Designing a minibinder against an HTH iclR-type domain-containing protein

The target is an HTH iclR-type domain-containing protein from Pseudomonadota.

Target sequence: MLEFEPTISQRRRFGLFLLSAYRELRNVYPGGFESFLVATCAAMGNRHTGKPVNVSSIAAMTGIPRPTVIRKLHLLEEIGLASRSETRHGTMVSMSAESWDHVRPHVARLLELETELHTVSEN

Starting binder: SELRKKLEKLRKENYKVAKKVLEMPPSEERNKGLFDILAALFIMKAVDSNPDIDPEDLKEALENIEILIERLRKAAQ

Folding the sequences together gives this model.
Amino acid sequence: MLEFEPTISQRRRFGLFLLSAYRELRNVYPGGFESFLVATCAAMGNRHTGKPVNVSSIAAMTGIPRPTVIRKLHLLEEIGLASRSETRHGTMVSMSAESWDHVRPHVARLLELETELHTVSEN
Amino acid sequence: SELRKKLEKLRKENYKVAKKVLEMPPSEERNKGLFDILAALFIMKAVDSNPDIDPEDLKEALENIEILIERLRKAAQ
Repeated sequence: MLEFEPTISQRRRFGLFLLSAYRELRNVYPGGFESFLVATCAAMGNRHTGKPVNVSSIAAMTGIPRPTVIRKLHLLEEIGLASRSETRHGTMVSMSAESWDHVRPHVARLLELETELHTVSEN
Repeated sequence: SELRKKLEKLRKENYKVAKKVLEMPPSEERNKGLFDILAALFIMKAVDSNPDIDPEDLKEALENIEILIERLRKAAQ
């Protein structure tokens, strides 16, 4: 049983890391994993310019339907983590600096998990 | 392999510097570092899942990890 097939073991541990990342990141913001994707996309900005993106661009970049993006943004706005403003380029989305404090503990947990999964794999 | 040994060294370095960044007070530098930590974790696990990776691709992945670690070190200064 302890004889390893390193390729299979590494793939299983990668899969466990991915599942754990989903479970962690779905808890960052209200509205689940889609809210995390919407917020990340907004924080990243335009891939060519780095500037803020509008709601339609977030929907296109994430593949999330525009009405769902709007609902997730509403949840984020209710707790003060996002804001929208109307411009000639559309409804622009901005994430607050505070939104990152919601991410930190999940990143910390994923860092520890990666180390734990890797240590078992190498031993 | 020598490249796999370098990956293990970088994994340990990433853990140390990522812990420092996670302990920083809120700041723009800390916030950018959070994404860099995630990026490094995913690159390392992707490499772990591909034991047959072309050595040139592995070398490129290691260079990207080094860049991320250096950014984390600067953020933690």

All structures and binding effects described here are computed predictions, and none has been measured.

Round 1 changes binder arginine 11 to lysine. In helix 1, the arginine forms a salt bridge with target Glu114 and both packs against and hydrogen-bonds to target His118. The variant shows a predicted loss in affinity, so the starting design remains the baseline, the best design so far. Lysine keeps the charge but hardly reaches either partner, suggesting that arginine's length and branched tip matter.

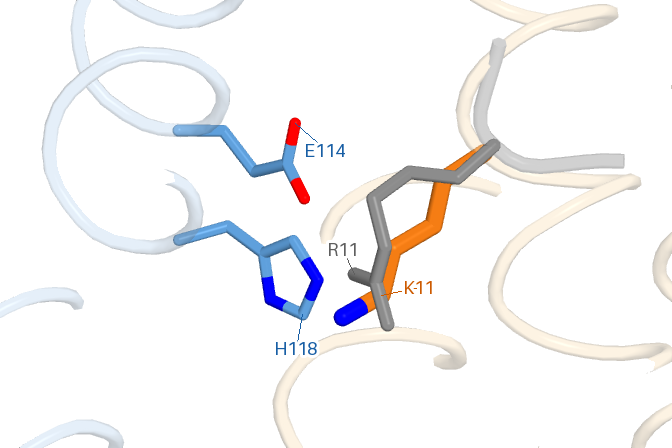
Binder arginine 11 to lysine beside target Glu114 and His118, with the old side chain gray, the new one orange and target residues blue. Only one of the repeated predictions is pictured each time, with dashes for its possible hydrogen bonds; a bond that most other predictions lack is treated as absent in the text.

Round 2 changes binder glutamate 8 to tryptophan and lysine 45 to alanine. The glutamate hydrogen-bonds to target His118 near the like-charged Glu122; the lysine, in helix 2, lies against target Phe14 and Phe17 and pairs with Glu114. The modelled complex shows improved binding, and both changes enter the baseline. Tryptophan makes no lasting contact, alanine still meets both rings, and binder Asp48 gains a salt bridge to target Arg13. Less repulsion or a better nonpolar fit could explain the gain, but neither change is tested alone.

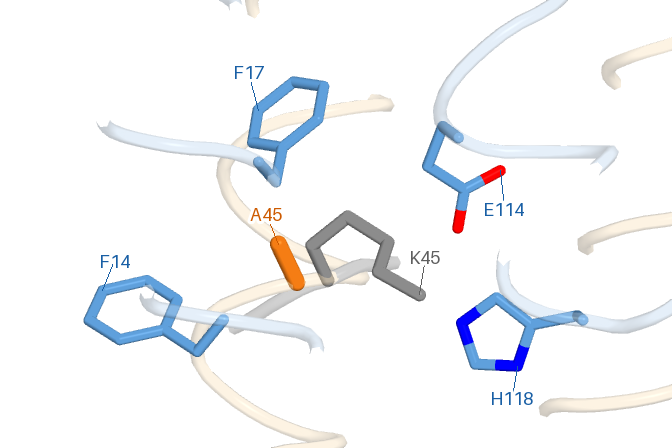
Binder lysine 45 to alanine, with target Phe14, Phe17 and Glu114.

Round 3 changes binder lysine 32 to glutamate and proline 51 to leucine. The lysine, in helix 2, has no stable partner, while the loop proline rests on target Gln10. Introducing the pair leaves predicted affinity about the same, and neither is kept. Leucine adds target Pro6 and Thr7, apparently to little effect, and glutamate only grazes target Arg47.

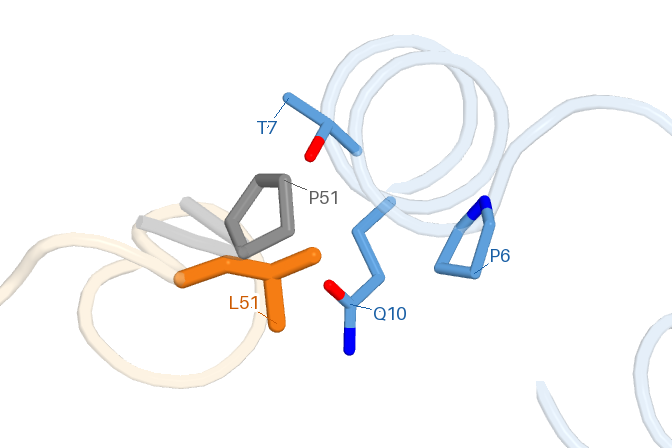
Binder proline 51 to leucine, with target Pro6, Thr7 and Gln10.

Round 4 changes binder asparagine 14 to glutamine and phenylalanine 35 to arginine. The asparagine brushes target Leu111 from helix 1, and the phenylalanine meets target Thr40 and Trp100 from helix 2. With both changes in place, computed binding stays roughly level, and the baseline stands. Glutamine remains peripheral, while arginine retains only Trp100, perhaps because its flat tip can substitute for a ring there.

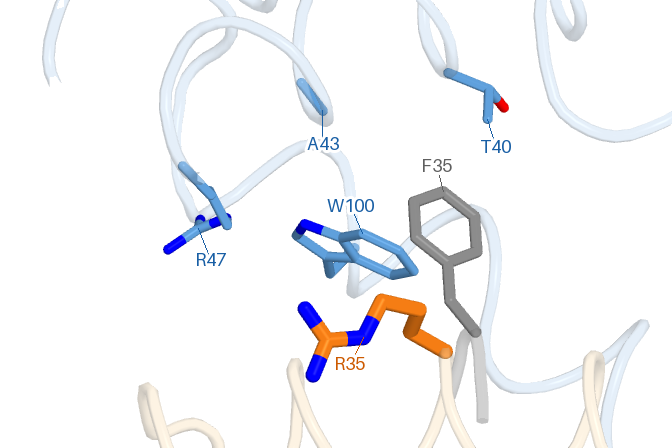
Binder phenylalanine 35 to arginine, with target Thr40 and Trp100.

Round 5 changes binder lysine 32 to glutamate, phenylalanine 35 to methionine and proline 51 to leucine, starting from the contacts just described. The calculations indicate that this combination favors complex formation, and it becomes the baseline. Methionine adds target Met44 to Thr40 and Trp100, glutamate forms a salt bridge with target Arg47, and leucine meets target Gln10. Only methionine distinguishes this from round 3, so its flexible chain probably fits better, though the benefit may depend on its companions.

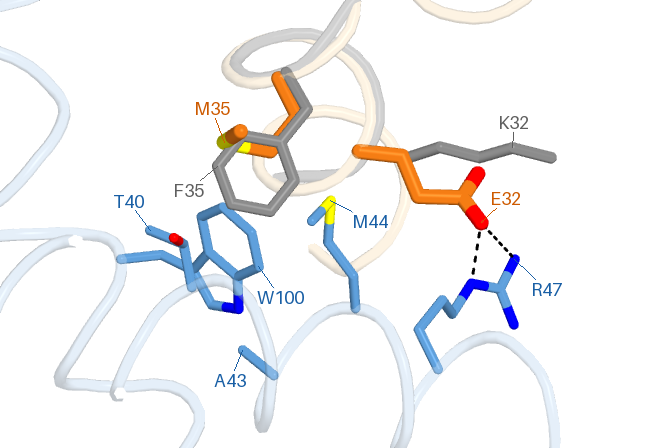
Binder phenylalanine 35 to methionine and lysine 32 to glutamate, with target Met44, Arg47 and Trp100.

Round 6 changes binder isoleucine 37 to threonine, where helix 2 touches target Val107. This variant loses predicted affinity and is set aside. The contact survives, but a smaller, polar side chain probably covers the valine less well.

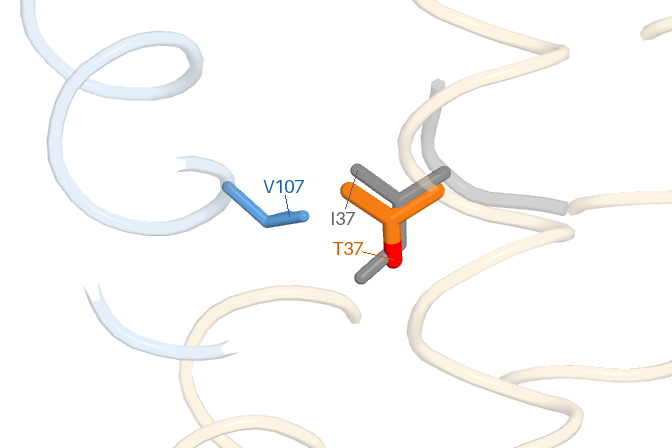
Binder isoleucine 37 to threonine, with target Val107.

Round 7 changes binder methionine 24 to alanine, at a loop position without a persistent target contact. Following the change, the complex shows improved predicted binding, and alanine joins the baseline. It has no partner either. Elsewhere, binder Glu28 reaches target Arg47, binder Ser49 engages target Gln10 and Arg11, and binder Leu34 leaves target Val107. The benefit may therefore come indirectly, through a shift in how the binder sits.

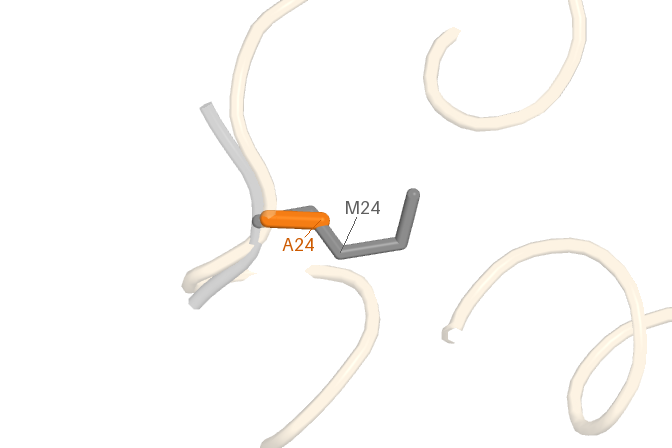
Binder methionine 24 to alanine, with no target residue near enough to draw.

Round 8 changes binder tyrosine 15 to tryptophan, alanine 45 to glycine and leucine 51 to tyrosine. On the target, the original tyrosine contacts Leu111 and Glu112, the alanine Phe14 and Phe17, and the leucine now Pro6, Gln10 and Arg11. Introducing the three lowers predicted affinity, and they are dropped. Tryptophan and the new tyrosine hydrogen-bond to target Thr115 and Gln10 respectively, but give up Glu112 and Pro6. Glycine loses most of the ring packing and may also loosen the helix.

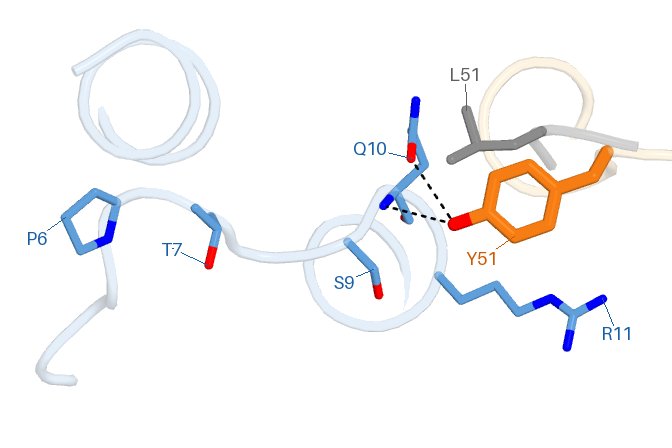
Binder leucine 51 to tyrosine, with target Pro6, Gln10 and Arg11.

Round 9 changes binder leucine 22 to aspartate, arginine 30 to asparagine and phenylalanine 42 to serine. The leucine covers target Val107 and Ala108, the arginine pairs with target Asp101, and the phenylalanine covers target Phe17, Leu18 and Ala21. With these changes in place, predicted binding falls sharply, and the baseline holds. Asparagine trades the salt bridge for a hydrogen bond to target Arg104, while aspartate and serine scarcely reach the target. Uncovering two nonpolar patches is a likely cost.

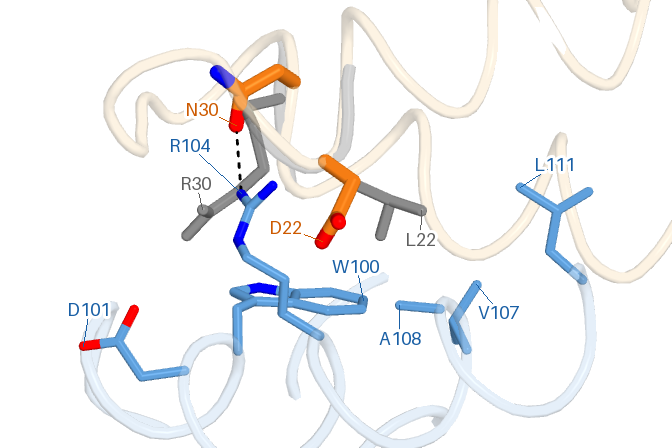
Binder leucine 22 to aspartate and arginine 30 to asparagine, with target Asp101, Arg104, Val107 and Ala108.

Round 10 changes binder leucine 51 to histidine, at the loop's contact with target Pro6, Gln10 and Arg11. The calculations indicate that this disfavors complex formation, so leucine stays. Histidine finds no steady partner, and binder Asp48 and Ser49 lose their hydrogen bonds to target Gln10. In this baseline, leucine may help seat the end of helix 2.

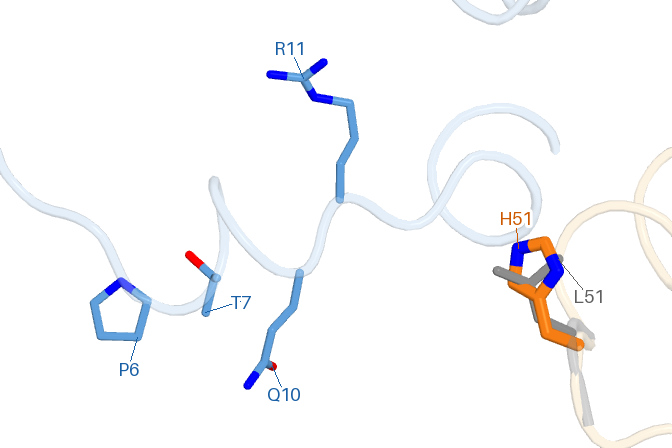
Binder leucine 51 to histidine, with target Pro6, Gln10 and Arg11.

Round 11 changes binder leucine 41 to tryptophan and alanine 45 to valine. The leucine sits among target Phe17, Leu110, Leu111 and Glu114, and the alanine against target Phe14 and Phe17. The variant shows a large predicted loss in affinity and is discarded. Both positions keep their partners, but binder Tyr15 and Lys19 lose target Glu112, suggesting that the added bulk displaces helix 1.

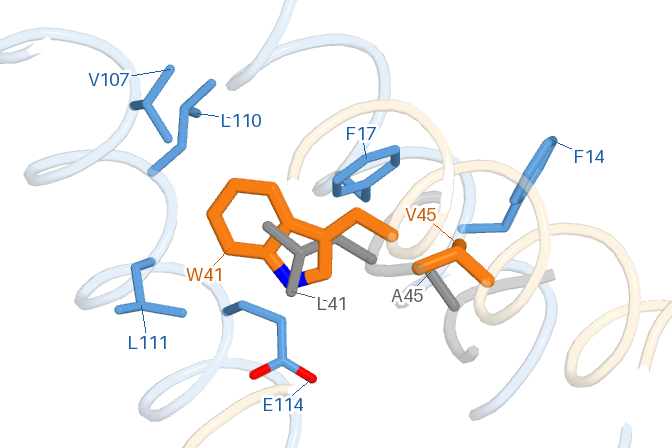
Binder leucine 41 to tryptophan and alanine 45 to valine, with target Phe14, Phe17, Leu110 and Leu111.

Round 12 changes binder leucine 34 to isoleucine, where helix 2 meets target Trp100, Val103 and Arg104. The modelled complex shows impaired binding, and leucine is retained. Isoleucine keeps those partners and adds target Val107, but binder Leu22, Met35 and Ala46 each lose some packing. Branching nearer the backbone may disturb the wider fit.

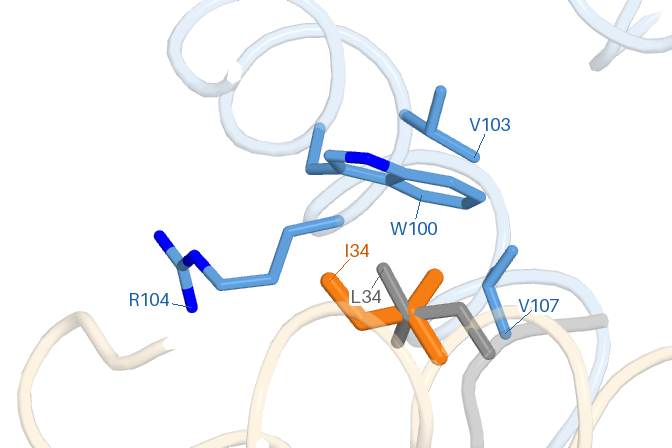
Binder leucine 34 to isoleucine, with target Trp100, Val103, Arg104 and Val107.

Round 13 changes binder arginine 11 to tyrosine, at the contact with target Glu114 and His118. Introducing tyrosine greatly decreases predicted affinity, so arginine stays. The variant cannot be placed reliably, leaving its contacts unknown, though a neutral ring could not supply the salt bridge.

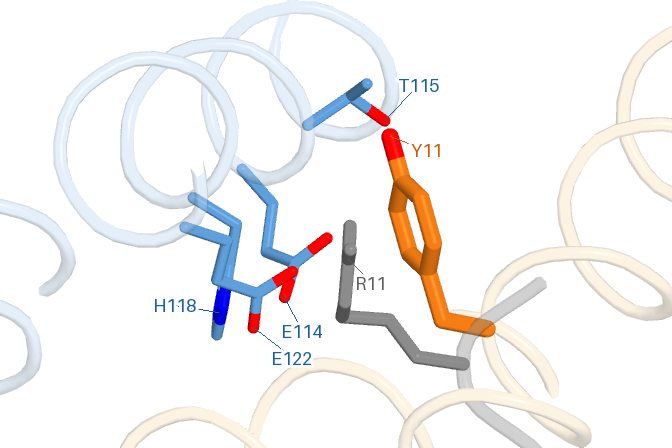
Binder arginine 11 to tyrosine, overlaid on the earlier design's pose, with target Glu114 and His118.

Round 14 changes binder arginine 30 to lysine and leucine 51 to proline. The arginine pairs with target Asp101, and the leucine touches target Pro6, Gln10 and Arg11. With both changes in place, expected binding falls, and neither is kept. Lysine loses the salt bridge and proline retains only Gln10. Either could contribute, even though proline and leucine looked comparable in the earlier setting of round 3.

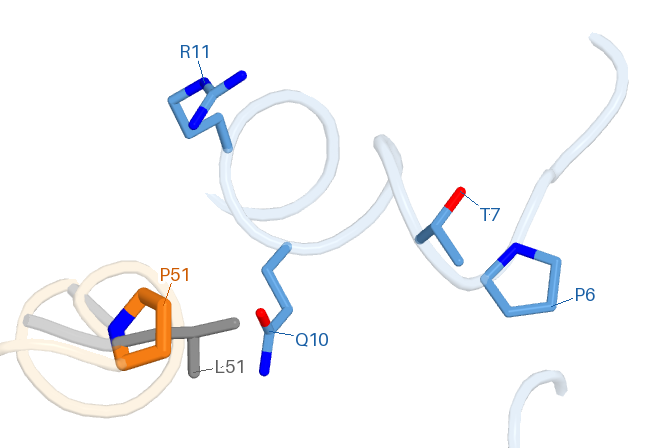
Binder leucine 51 to proline, with target Pro6, Gln10 and Arg11.

Round 15 changes binder methionine 35 to phenylalanine, isoleucine 37 to tyrosine and leucine 38 to tryptophan. The methionine lies against target Met44 and Trp100, and the other two against target Val107. The calculations indicate that the set strongly disfavors complex formation, and the baseline stands. No dependable bound structure emerges. Phenylalanine was accommodated earlier, so crowding at 37 or 38 is plausible but unproven.

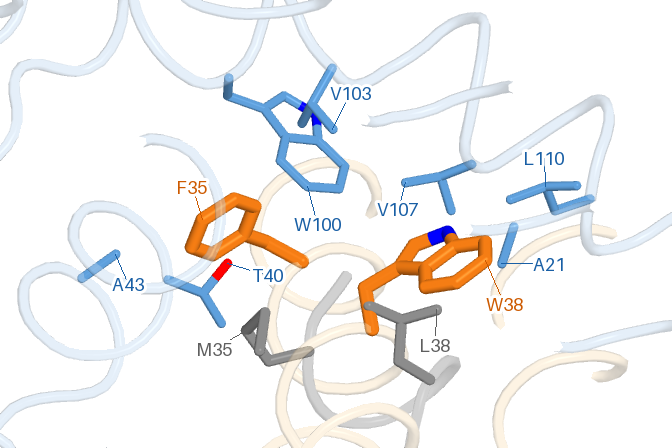
Binder methionine 35 to phenylalanine and leucine 38 to tryptophan, with target Trp100, Val103 and Val107.

Round 16 changes binder aspartate 52 to glutamate, at a loop salt bridge with target Arg11. The variant shows essentially no change in predicted affinity and is not adopted. The bridge persists, suggesting that either chain length serves.

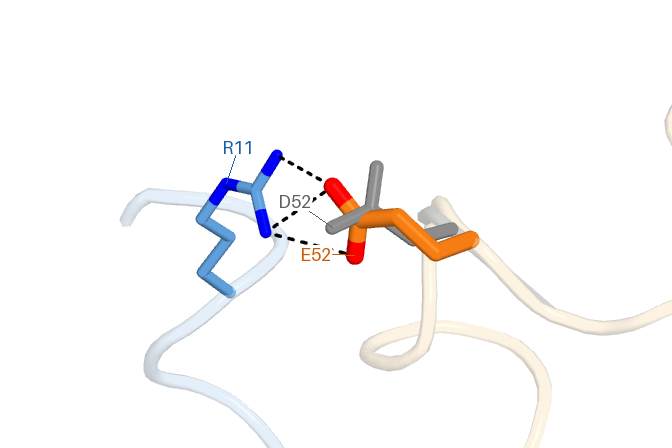
Binder aspartate 52 to glutamate, with target Arg11.

Round 17 changes binder asparagine 31 to phenylalanine and leucine 51 to glutamine. The asparagine rests on target Trp100, and the leucine on target Pro6, Gln10 and Arg11. The modelled complex shows severely impaired binding, and both changes are dropped. Phenylalanine adds target Ala43, but binder Glu28 and Arg30 lose contacts with target Arg47 and Asp101, and glutamine only skims Gln10. Both ends of helix 2 seem to be disturbed.

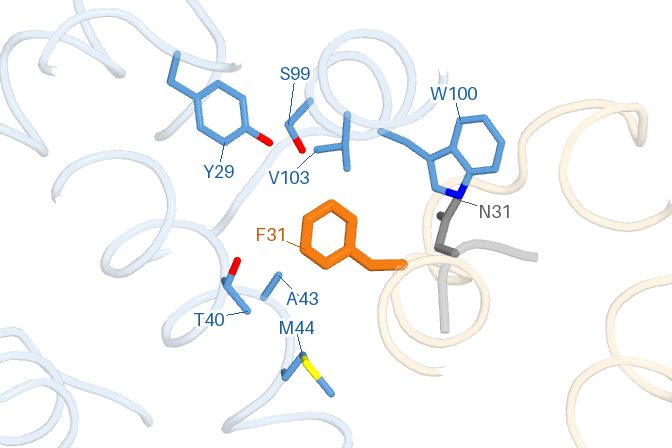
Binder asparagine 31 to phenylalanine, with target Ala43 and Trp100.

Round 18 changes binder alanine 18 to valine, aspartate 48 to serine and serine 49 to proline. On the target, the alanine touches Leu111, the aspartate bonds with Gln10 and Arg13, and the serine hydrogen-bonds to the backbone of Gln10 and Phe14. Introducing the three greatly reduces predicted affinity, and none is kept. Valine still meets Leu111, the new serine disengages, and proline packs against Gln10 and Phe14 without hydrogen bonds. Lost polar contacts and a proline-strained helix are both plausible causes.

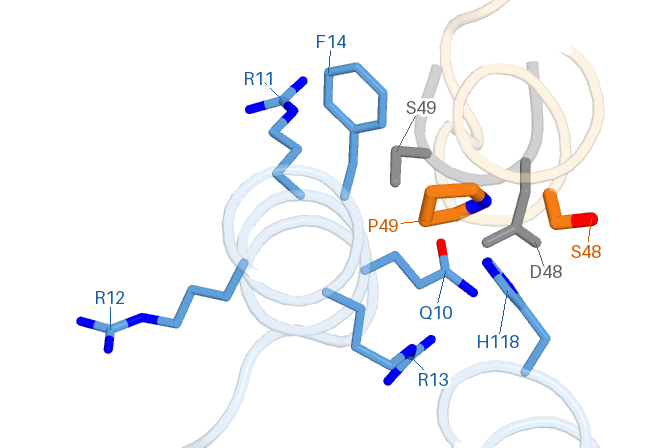
Binder serine 49 to proline and aspartate 48 to serine, with target Gln10, Arg13 and Phe14.

The best design is the baseline from round 7, predicted to bind far better than the start, with a confidently modelled interface. It carries glutamate 8 to tryptophan, methionine 24 to alanine, lysine 32 to glutamate, phenylalanine 35 to methionine, lysine 45 to alanine and proline 51 to leucine.

Final binder: SELRKKLWKLRKENYKVAKKVLEAPPSEERNEGLMDILAALFIMAAVDSNLDIDPEDLKEALENIEILIERLRKAAQ

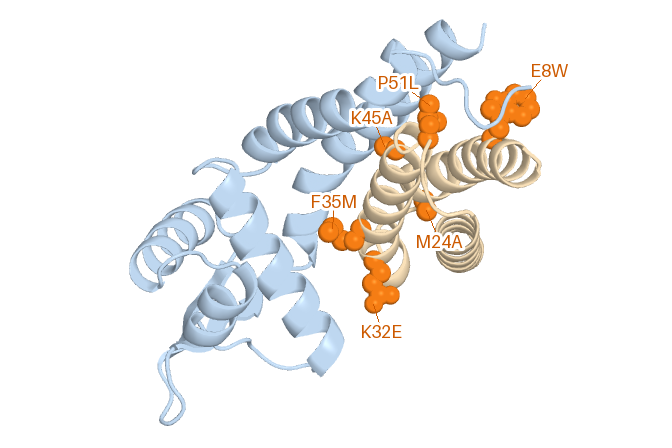
The final complex, with the target pale blue, the binder pale orange and side chains that differ from the start as orange spheres.

Against this target, the predictions favor a closely fitted nonpolar face. Binder Leu41, Phe42 and the small Ala45 cover the patch around target Phe17. Binder Leu22, Ile37 and Leu38 surround target Val107, while binder Leu34 and the flexible Met35 meet target Trp100. In the final setting, leucine is also preferred at binder loop position 51.

Around that face, the favored design matches charges: binder Arg11 with target Glu114, binder Lys19 with target Glu112, binder Arg30 with target Asp101, and binder Glu28 and Glu32 with target Arg47. Binder Asp48 pairs with target Arg13 and joins binder Ser49 in hydrogen-bonding to target Gln10, and either acidic residue at binder position 52 suits target Arg11.

The predictions argue most directly against replacing binder Arg11, or placing isoleucine at 34, threonine at 37 or histidine at 51. Less certainly, because the changes came in groups, they discourage large rings at binder positions 31, 37, 38 and 41, small polar residues at 22 and 42, and glycine or proline toward the end of helix 2.